Substitutions in a minibinder against a Marivirga nucleotidyltransferase domain-containing protein

A methionine on a surface helix marked the centre of the target site, with nonpolar side chains on one side and a cluster of arginines and an acidic patch on the other. The target was a nucleotidyltransferase domain-containing protein from Marivirga, and the starting design was a 65-residue minibinder.

Target sequence: MDRENRNNKGTDIQNALNIAKKYRDVVSDLPHFNELWLFGSFVRGDFHKDSDLDIAVIFDNYQSKMDIQLELMRLRRNIDSRIEPHPFRKVEFNSYNPLIDEIKKYGKVIS

Starting binder sequence: NPYAEFLRELFFYLKGKLLGTTDPDEIRFYYEEMRRTQRAAEGLPPEIAEILRAALEALKEYYGL

Here is the predicted structure of the unmutated complex.
Amino acid sequence: MDRENRNNKGTDIQNALNIAKKYRDVVSDLPHFNELWLFGSFVRGDFHKDSDLDIAVIFDNYQSKMDIQLELMRLRRNIDSRIEPHPFRKVEFNSYNPLIDEIKKYGKVIS
Amino acid sequence: NPYAEFLRELFFYLKGKLLGTTDPDEIRFYYEEMRRTQRAAEGLPPEIAEILRAALEALKEYYGL
Repeated sequence: MDRENRNNKGTDIQNALNIAKKYRDVVSDLPHFNELWLFGSFVRGDFHKDSDLDIAVIFDNYQSKMDIQLELMRLRRNIDSRIEPHPFRKVEFNSYNPLIDEIKKYGKVIS
Repeated sequence: NPYAEFLRELFFYLKGKLLGTTDPDEIRFYYEEMRRTQRAAEGLPPEIAEILRAALEALKEYYGL
């Protein structure tokens, strides 16, 4: 990889982190919000301009996964259309699961 | 395939929301999210992809989208 690609990749990761922070600020107002993680291709470093920003949004609980999914999709509209939100209940996020293990091992929690 | 079932559930959930409103801005939002969901489903079994495509085309014709 040349120097130009490496510099663009570093900038893209920093931009992804900034977008994730903006999204966290908005979704933290939702009831029972717990924490938010950036994961997927951006943390693996194999992203491109069309890559989704995979964001895990953890709630202590919620009643309807589809209702919370829709609300998360509404909230990305004013931030970045690449955001792909993945809601989890805390009990799900604490369970043994290959996706959740990947998020916790390689993902970045957004403060 | 759990992801295929999730996308199918989301798509028809969004359709229910779209049919439940008369607000043109909400109709466009739900339609665009349904299109996004259908595109994500293109790697799924062909019968699921066709069902989503046919539903989307029917909505486009009905609402003039």

That methionine, Met73, formed a nonpolar strip with target Met66 and Leu70, and the binder's first helix lay along it. The second helix reached target Arg74, Arg76, Arg77 and Glu84. All structures and effects on binding were computed predictions, plausible at best, and none was measured. Each trial altered the baseline, meaning the best design up to that point.

1. E33L, in the binder's second helix, was predicted to weaken binding. Binder Glu33 had rested against target Met73 and formed a salt bridge with Arg76. Leucine kept the methionine contact but could not pair with the arginine, and binder Leu14 also lost touch with Met73. The missing charge was the likely cause, and the starting design remained the baseline.

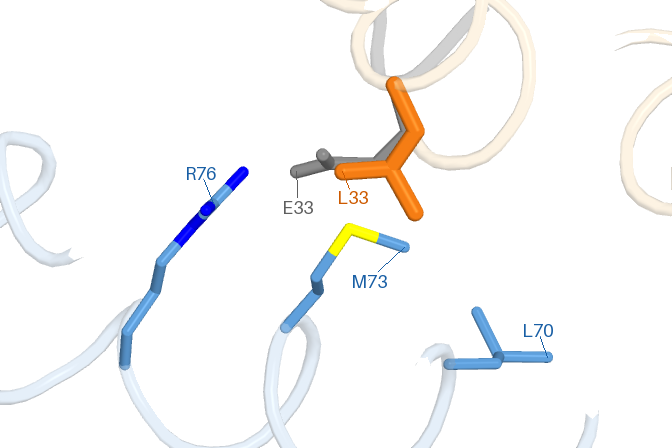
E33L is shown with the old side chain in gray, the new one in orange, and target Leu70, Met73 and Arg76 in blue. Each close-up shows one of several predicted models, with close polar atoms joined by dashes; the discussion ignores those that don't recur across predictions.

2. With Y13M/F29L, computed binding went down sharply. Binder Tyr13, in the first helix, had covered target Met66 and Leu70 and hydrogen-bonded to Asp67, while binder Phe29, in the second, had lain against target Leu70, Arg74 and Arg77. The variant could not be placed reliably on the target and was dropped. The aromatic rings probably supplied important surface, although their contributions could not be separated here.

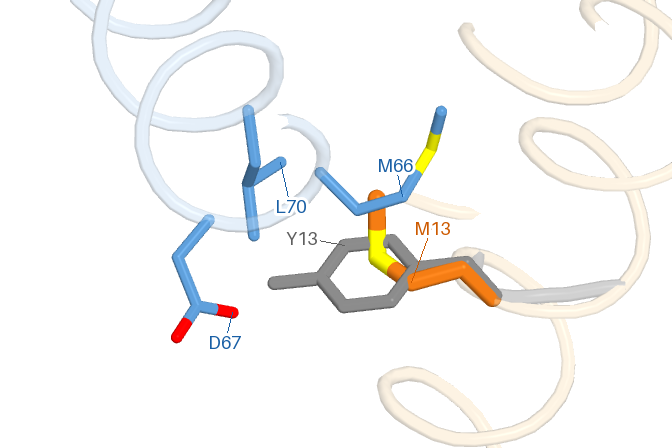
Y13M is shown near target Met66, Asp67 and Leu70, with the variant overlaid on the baseline pose.

3. The F6G/L10A variant was predicted to bind far worse. Binder Phe6 and Leu10, a turn apart on the first helix, had both touched target Met66 and Gln69, and Leu10 had also reached Met73. No dependable binding arrangement emerged, and the baseline stood. The substitutions presumably stripped away nonpolar packing, and glycine may also have loosened the helix.

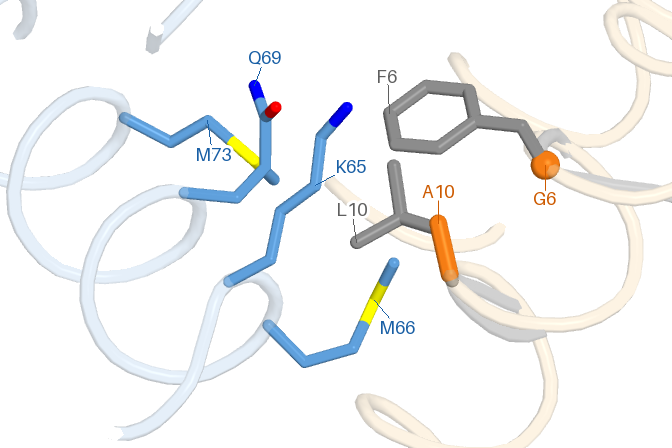
F6G/L10A is superimposed on the baseline pose beside target Lys65, Met66, Gln69 and Met73.

4. Y13W was predicted to diminish binding and was not kept. Tryptophan still covered target Met66 and Leu70 but lacked the tyrosine's hydrogen bond to Asp67. Elsewhere, binder Lys17 left Leu70, while binder Tyr3 gained contacts with target Glu84 and His86. A larger ring apparently did not make up for a well-placed hydroxyl.

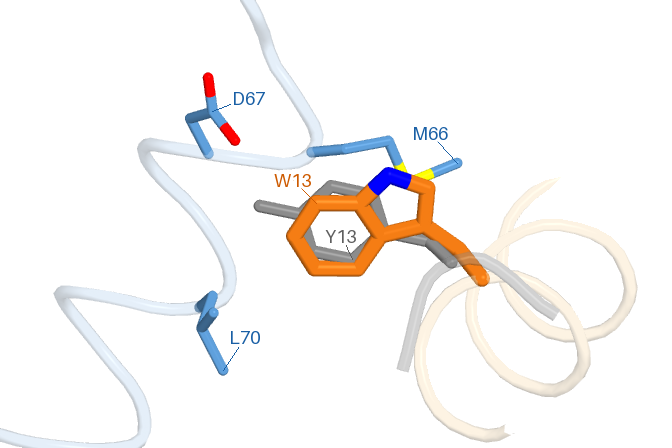
Y13W is shown with target Met66, Asp67 and Leu70.

5. A40K was predicted to strengthen binding. Binder Ala40, farther along the second helix, had made no consistent contact with the target. Lysine reached the acidic patch, forming salt bridges with target Asp52 and Glu84 and resting against the latter. Its length and positive charge probably extended the interface, and this variant became the baseline.

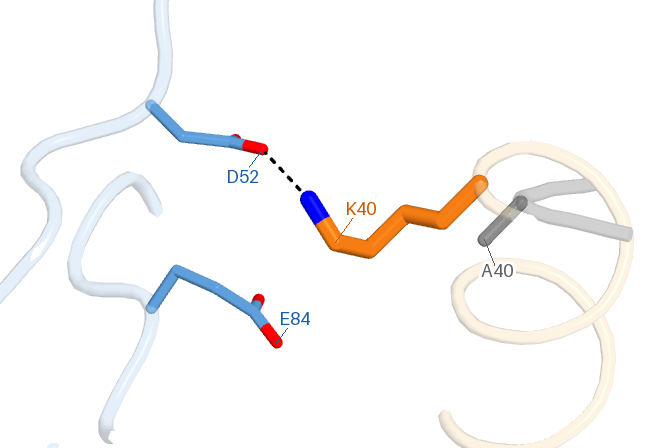
A40K is shown with target Asp52 and Glu84.

6. R36E/K40R left computed binding about the same. Binder Arg36 had paired with target Asp52 and Glu84 and hydrogen-bonded to the backbone of Ser81 and Ile83, but it had also pressed against the like-charged Arg76, which Glu36 only grazed. Binder Arg40 took on a similar role, pairing with Asp52 and bonding to the Ser81 backbone near Arg76, though without the lysine's salt bridge to Glu84. Binder Arg39 also paired with Asp52, and binder Tyr3 touched Glu84. Gains and losses seemed to cancel, and the baseline kept Arg36 and Lys40.

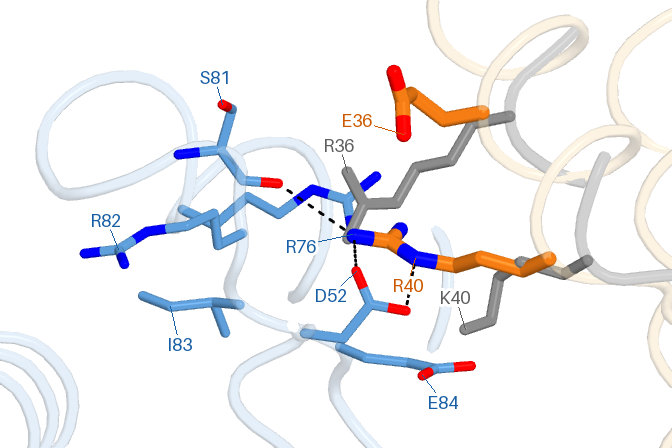
R36E/K40R is shown with target Asp52, Arg76, Ser81, Arg82, Ile83 and Glu84.

7. Computed binding fell steeply with F29V. The binder's phenylalanine had spanned target Leu70, Arg74 and Arg77, whereas valine reached only Arg77. A broad ring can lie against both a leucine and the hydrocarbon stems of arginines, and valine was probably too short to do so. Phe29 was retained.

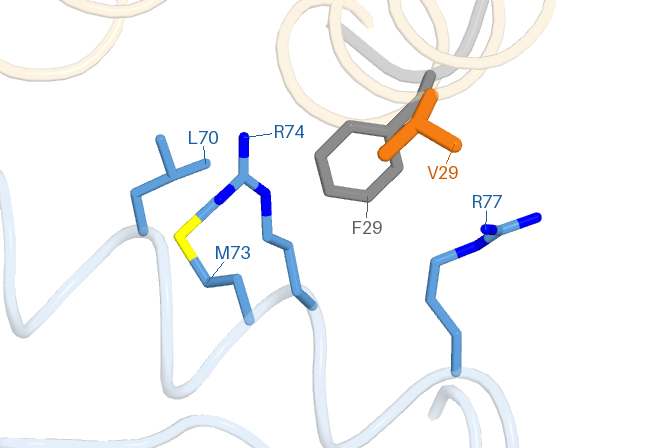
F29V is shown with target Leu70, Met73, Arg74 and Arg77.

8. E33P was predicted to weaken binding greatly and was discarded. Like leucine earlier, proline stayed against target Met73 and gave up the salt bridge to Arg76. Binder Phe29 gained contact with Met73, but binder Arg36 no longer lay against Arg76, and binder Lys40 lost its pairing with target Glu84. Because proline lacks a backbone hydrogen-bond donor, distortion of the helix may have added to the cost of losing the charge.

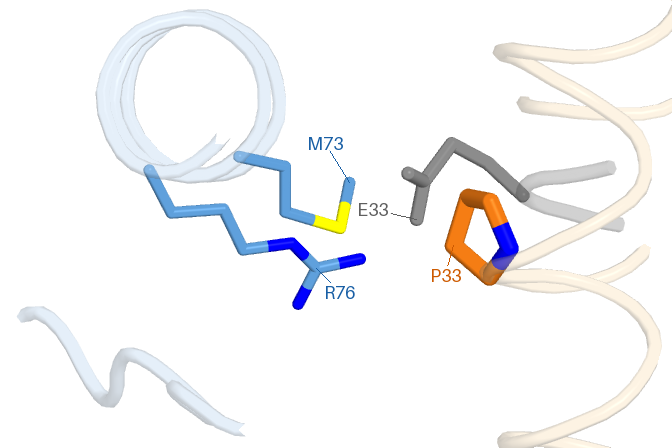
E33P is shown with target Met73 and Arg76.

9. The F29L/E33Q variant was predicted to bind much worse, leaving the baseline unchanged. Binder Leu29 lost the ring's contacts and merely brushed target Arg76. Binder Gln33 still touched target Met73 but exchanged the salt bridge for hydrogen bonds to Arg76 and Glu84. On the first helix, Phe6 left target Gln69 and Leu10 left Met73, while binder Tyr3, Glu26 and Lys40 found new partners in target Leu99, Arg74 and Asp54, respectively. This suggested a shift that sacrificed central packing, attributable to neither substitution alone.

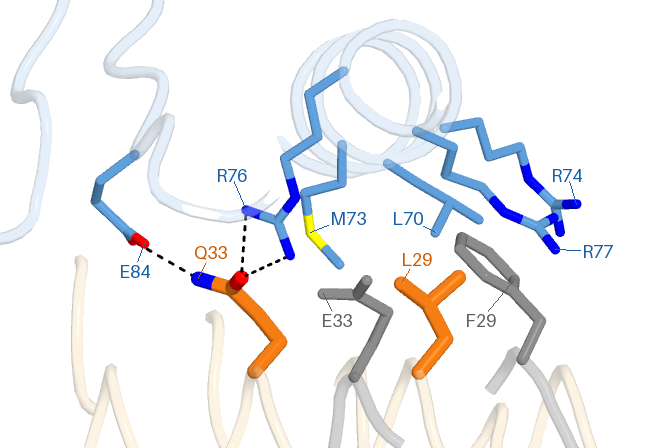
F29L/E33Q is shown with target Leu70, Met73, Arg74, Arg76, Arg77 and Glu84.

10. Y13V sent computed binding far down. Valine touched target Met66 but lost Leu70 and the hydrogen bond to Asp67. Although binder Leu14 picked up Leu70, binder Phe29 and Tyr30 both came away from it, and binder Lys40 lost its salt bridge to target Glu84. The tyrosine, which was kept, thus appeared to help seat both helices.

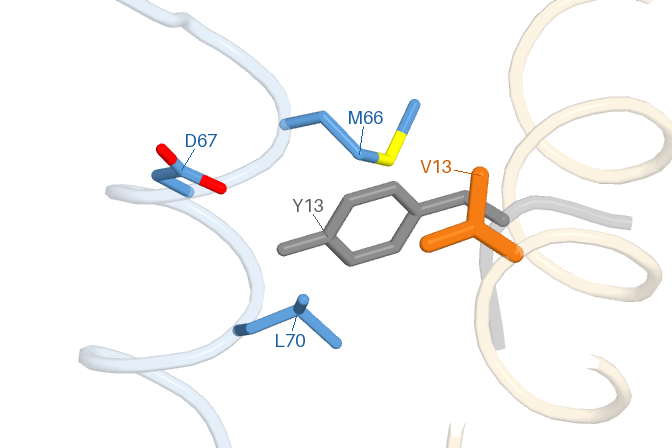
Y13V is shown with target Met66, Asp67 and Leu70.

11. L10F/L14M was predicted to diminish binding and was not carried forward. Binder Phe10 preserved the leucine's contacts and added target Leu70. Binder Met14 had no stable partner where Leu14 had touched target Met73, and binder Phe29 now met that methionine. The bulkier ring may have crowded the interface, or Leu14 may have been missed, but the contacts did not settle which.

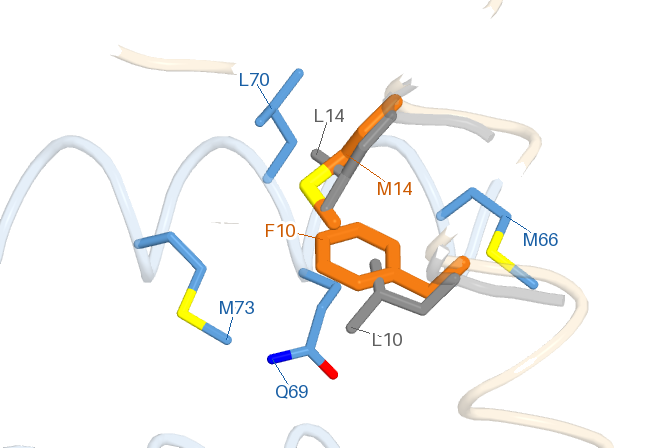
L10F/L14M is shown with target Met66, Gln69, Leu70 and Met73.

12. With F6L/Y30R, the design was predicted to bind far worse. Binder Phe6 had covered target Lys65, Met66 and Gln69, and binder Tyr30 had touched target Leu70 and hydrogen-bonded to Arg74. The variant's position on the target was uncertain, and it was set aside. Reduced packing at position 6 and repulsion between the new arginine and Arg74 were both plausible causes.

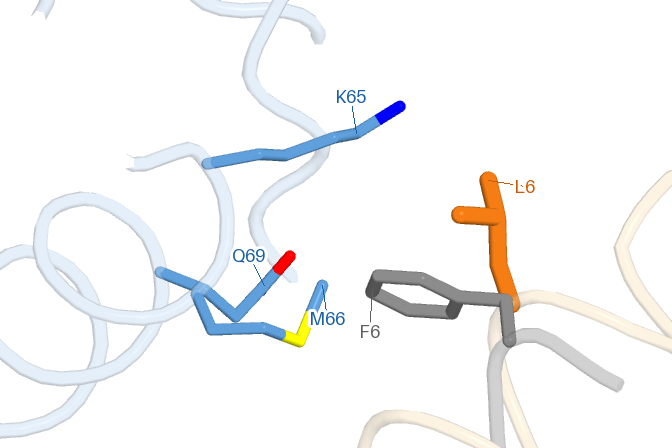
F6L is shown with target Lys65, Met66 and Gln69.

13. R36E alone made little difference to computed binding, and the baseline stayed. Glutamate held no lasting contact, forfeiting the arginine's salt bridges to target Asp52 and Glu84 and its backbone hydrogen bonds. Relief of the repulsion between position 36 and target Arg76 may have offset these losses, although binder Lys40 now lay near that arginine. Alternatively, Lys40 may have served the acidic patch well enough by itself.

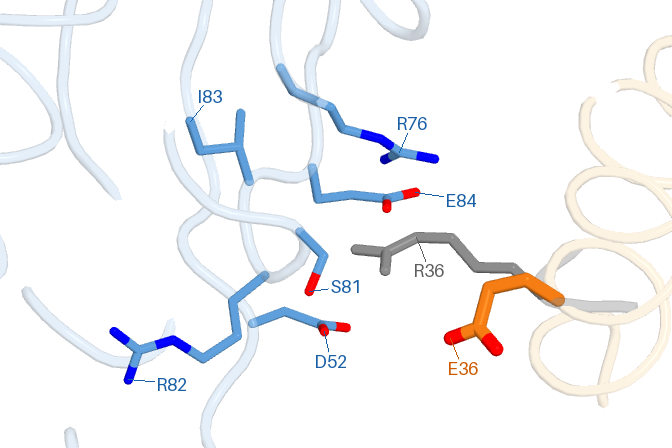
R36E is shown with target Asp52, Arg76, Ser81, Arg82, Ile83 and Glu84.

14. L10E was predicted to weaken binding severely. Binder Leu10 had nestled among target Met66, Gln69 and Met73, and with glutamate there the complex could not be modelled with confidence. Burying a carboxylate between methionines would strip it of water without offering a countercharge, which probably explained the result. Leucine was retained.

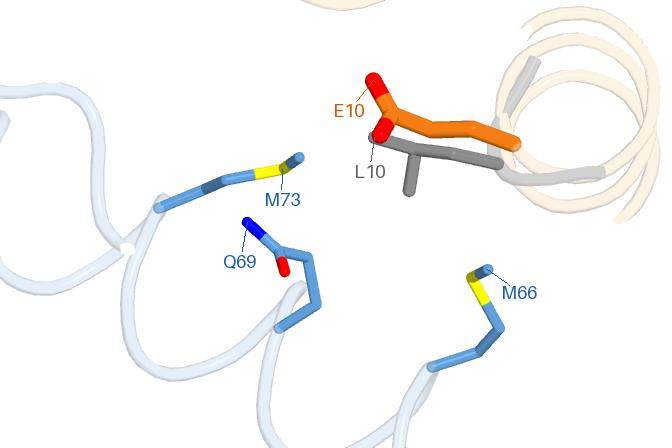
L10E is shown with target Met66, Gln69 and Met73.

15. Computed binding went down greatly with E9M/Y13L, and neither substitution was kept. Binder Met9 touched target Met66 as Glu9 had, but binder Leu13 only skimmed Met66 and Leu70 and could not hydrogen-bond to target Asp67. Binder Phe29 lost Leu70, and binder Lys40 lost its salt bridge to target Glu84. The resemblance to Y13V pointed toward position 13, though an effect of E9M was not excluded.

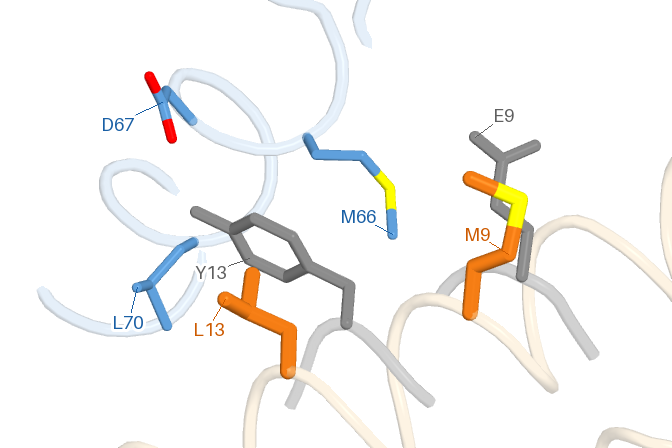
E9M/Y13L is shown with target Met66, Asp67 and Leu70.

16. Y3R/Y30L was predicted to boost binding and became the baseline. Binder Tyr3, early in the first helix, had scarcely reached target His86, whereas Arg3 formed a salt bridge with target Glu84. Binder Leu30 kept the contact with target Leu70 but gave up the hydrogen bond to Arg74, which paired with binder Glu26 instead. Binder Lys17 left Leu70, and binder Arg36 lost its pairing with target Asp52 and its packing against Arg76. The new salt bridges plausibly outweighed these losses, but neither substitution was tested alone.

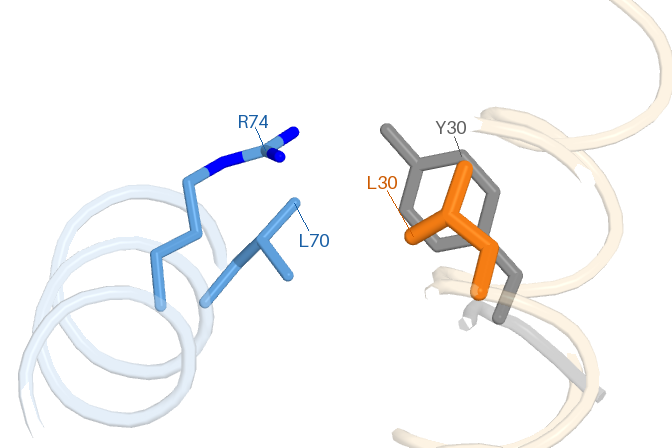
Y30L is shown with target Leu70 and Arg74.

17. The L10A variant was predicted to bind far worse and was rejected. Alanine still touched target Met66 but fell short of Gln69 and Met73. Binder Leu14 also lost Met73, and binder Arg3 lost its salt bridge to target Glu84. New packing by binder Lys17, Phe29 and Arg36 apparently could not compensate for the gap left in the middle of the interface.

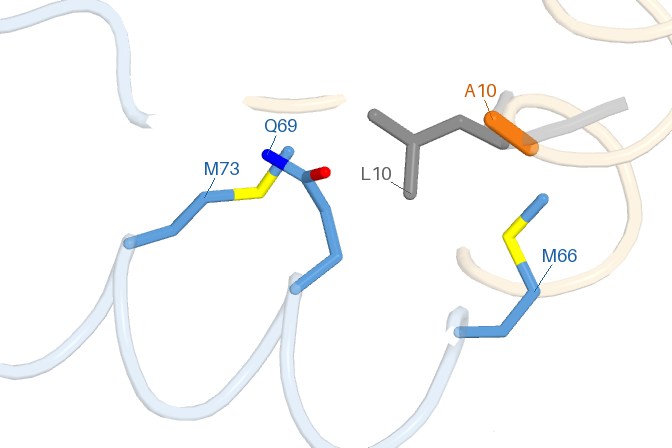
L10A is shown with target Met66, Gln69 and Met73.

The best design overall came from trial 16 and carried Y3R/Y30L/A40K. It was predicted to bind far better than the starting design, and its interface was modelled with confidence.

Final binder sequence: NPRAEFLRELFFYLKGKLLGTTDPDEIRFLYEEMRRTQRKAEGLPPEIAEILRAALEALKEYYGL

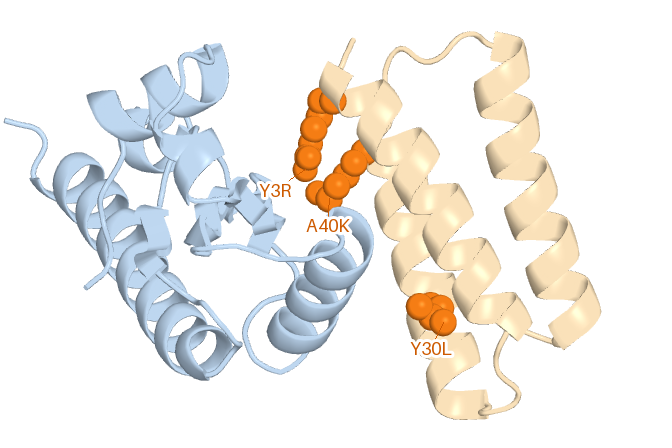
The whole final complex is shown with the target in pale blue, the binder in pale orange, and the Y3R/Y30L/A40K side chains as orange spheres.

Taken together, the predictions favored a binder that covered target Met66, Leu70 and Met73 with closely fitting side chains. Binder position 10 suited leucine, position 13 a tyrosine whose hydroxyl reached target Asp67, and position 29 a phenylalanine spanning Leu70 and the neighbouring arginines. Binder Phe6 and Leu14 completed this surface, though they were changed only alongside other residues.

Around that core, the predictions favored complementary charges: binder Glu33 against target Arg76, and binder Lys40 against target Asp52 and Glu84. Arginine at binder position 3 and leucine at 30 were favored as a pair, while position 36 tolerated either charge. The changes to avoid, by the same predictions, were shrinking or charging position 10, replacing the rings at 13 and 29 with aliphatic side chains, enlarging Tyr13 to tryptophan, and removing the charge at 33, especially with proline.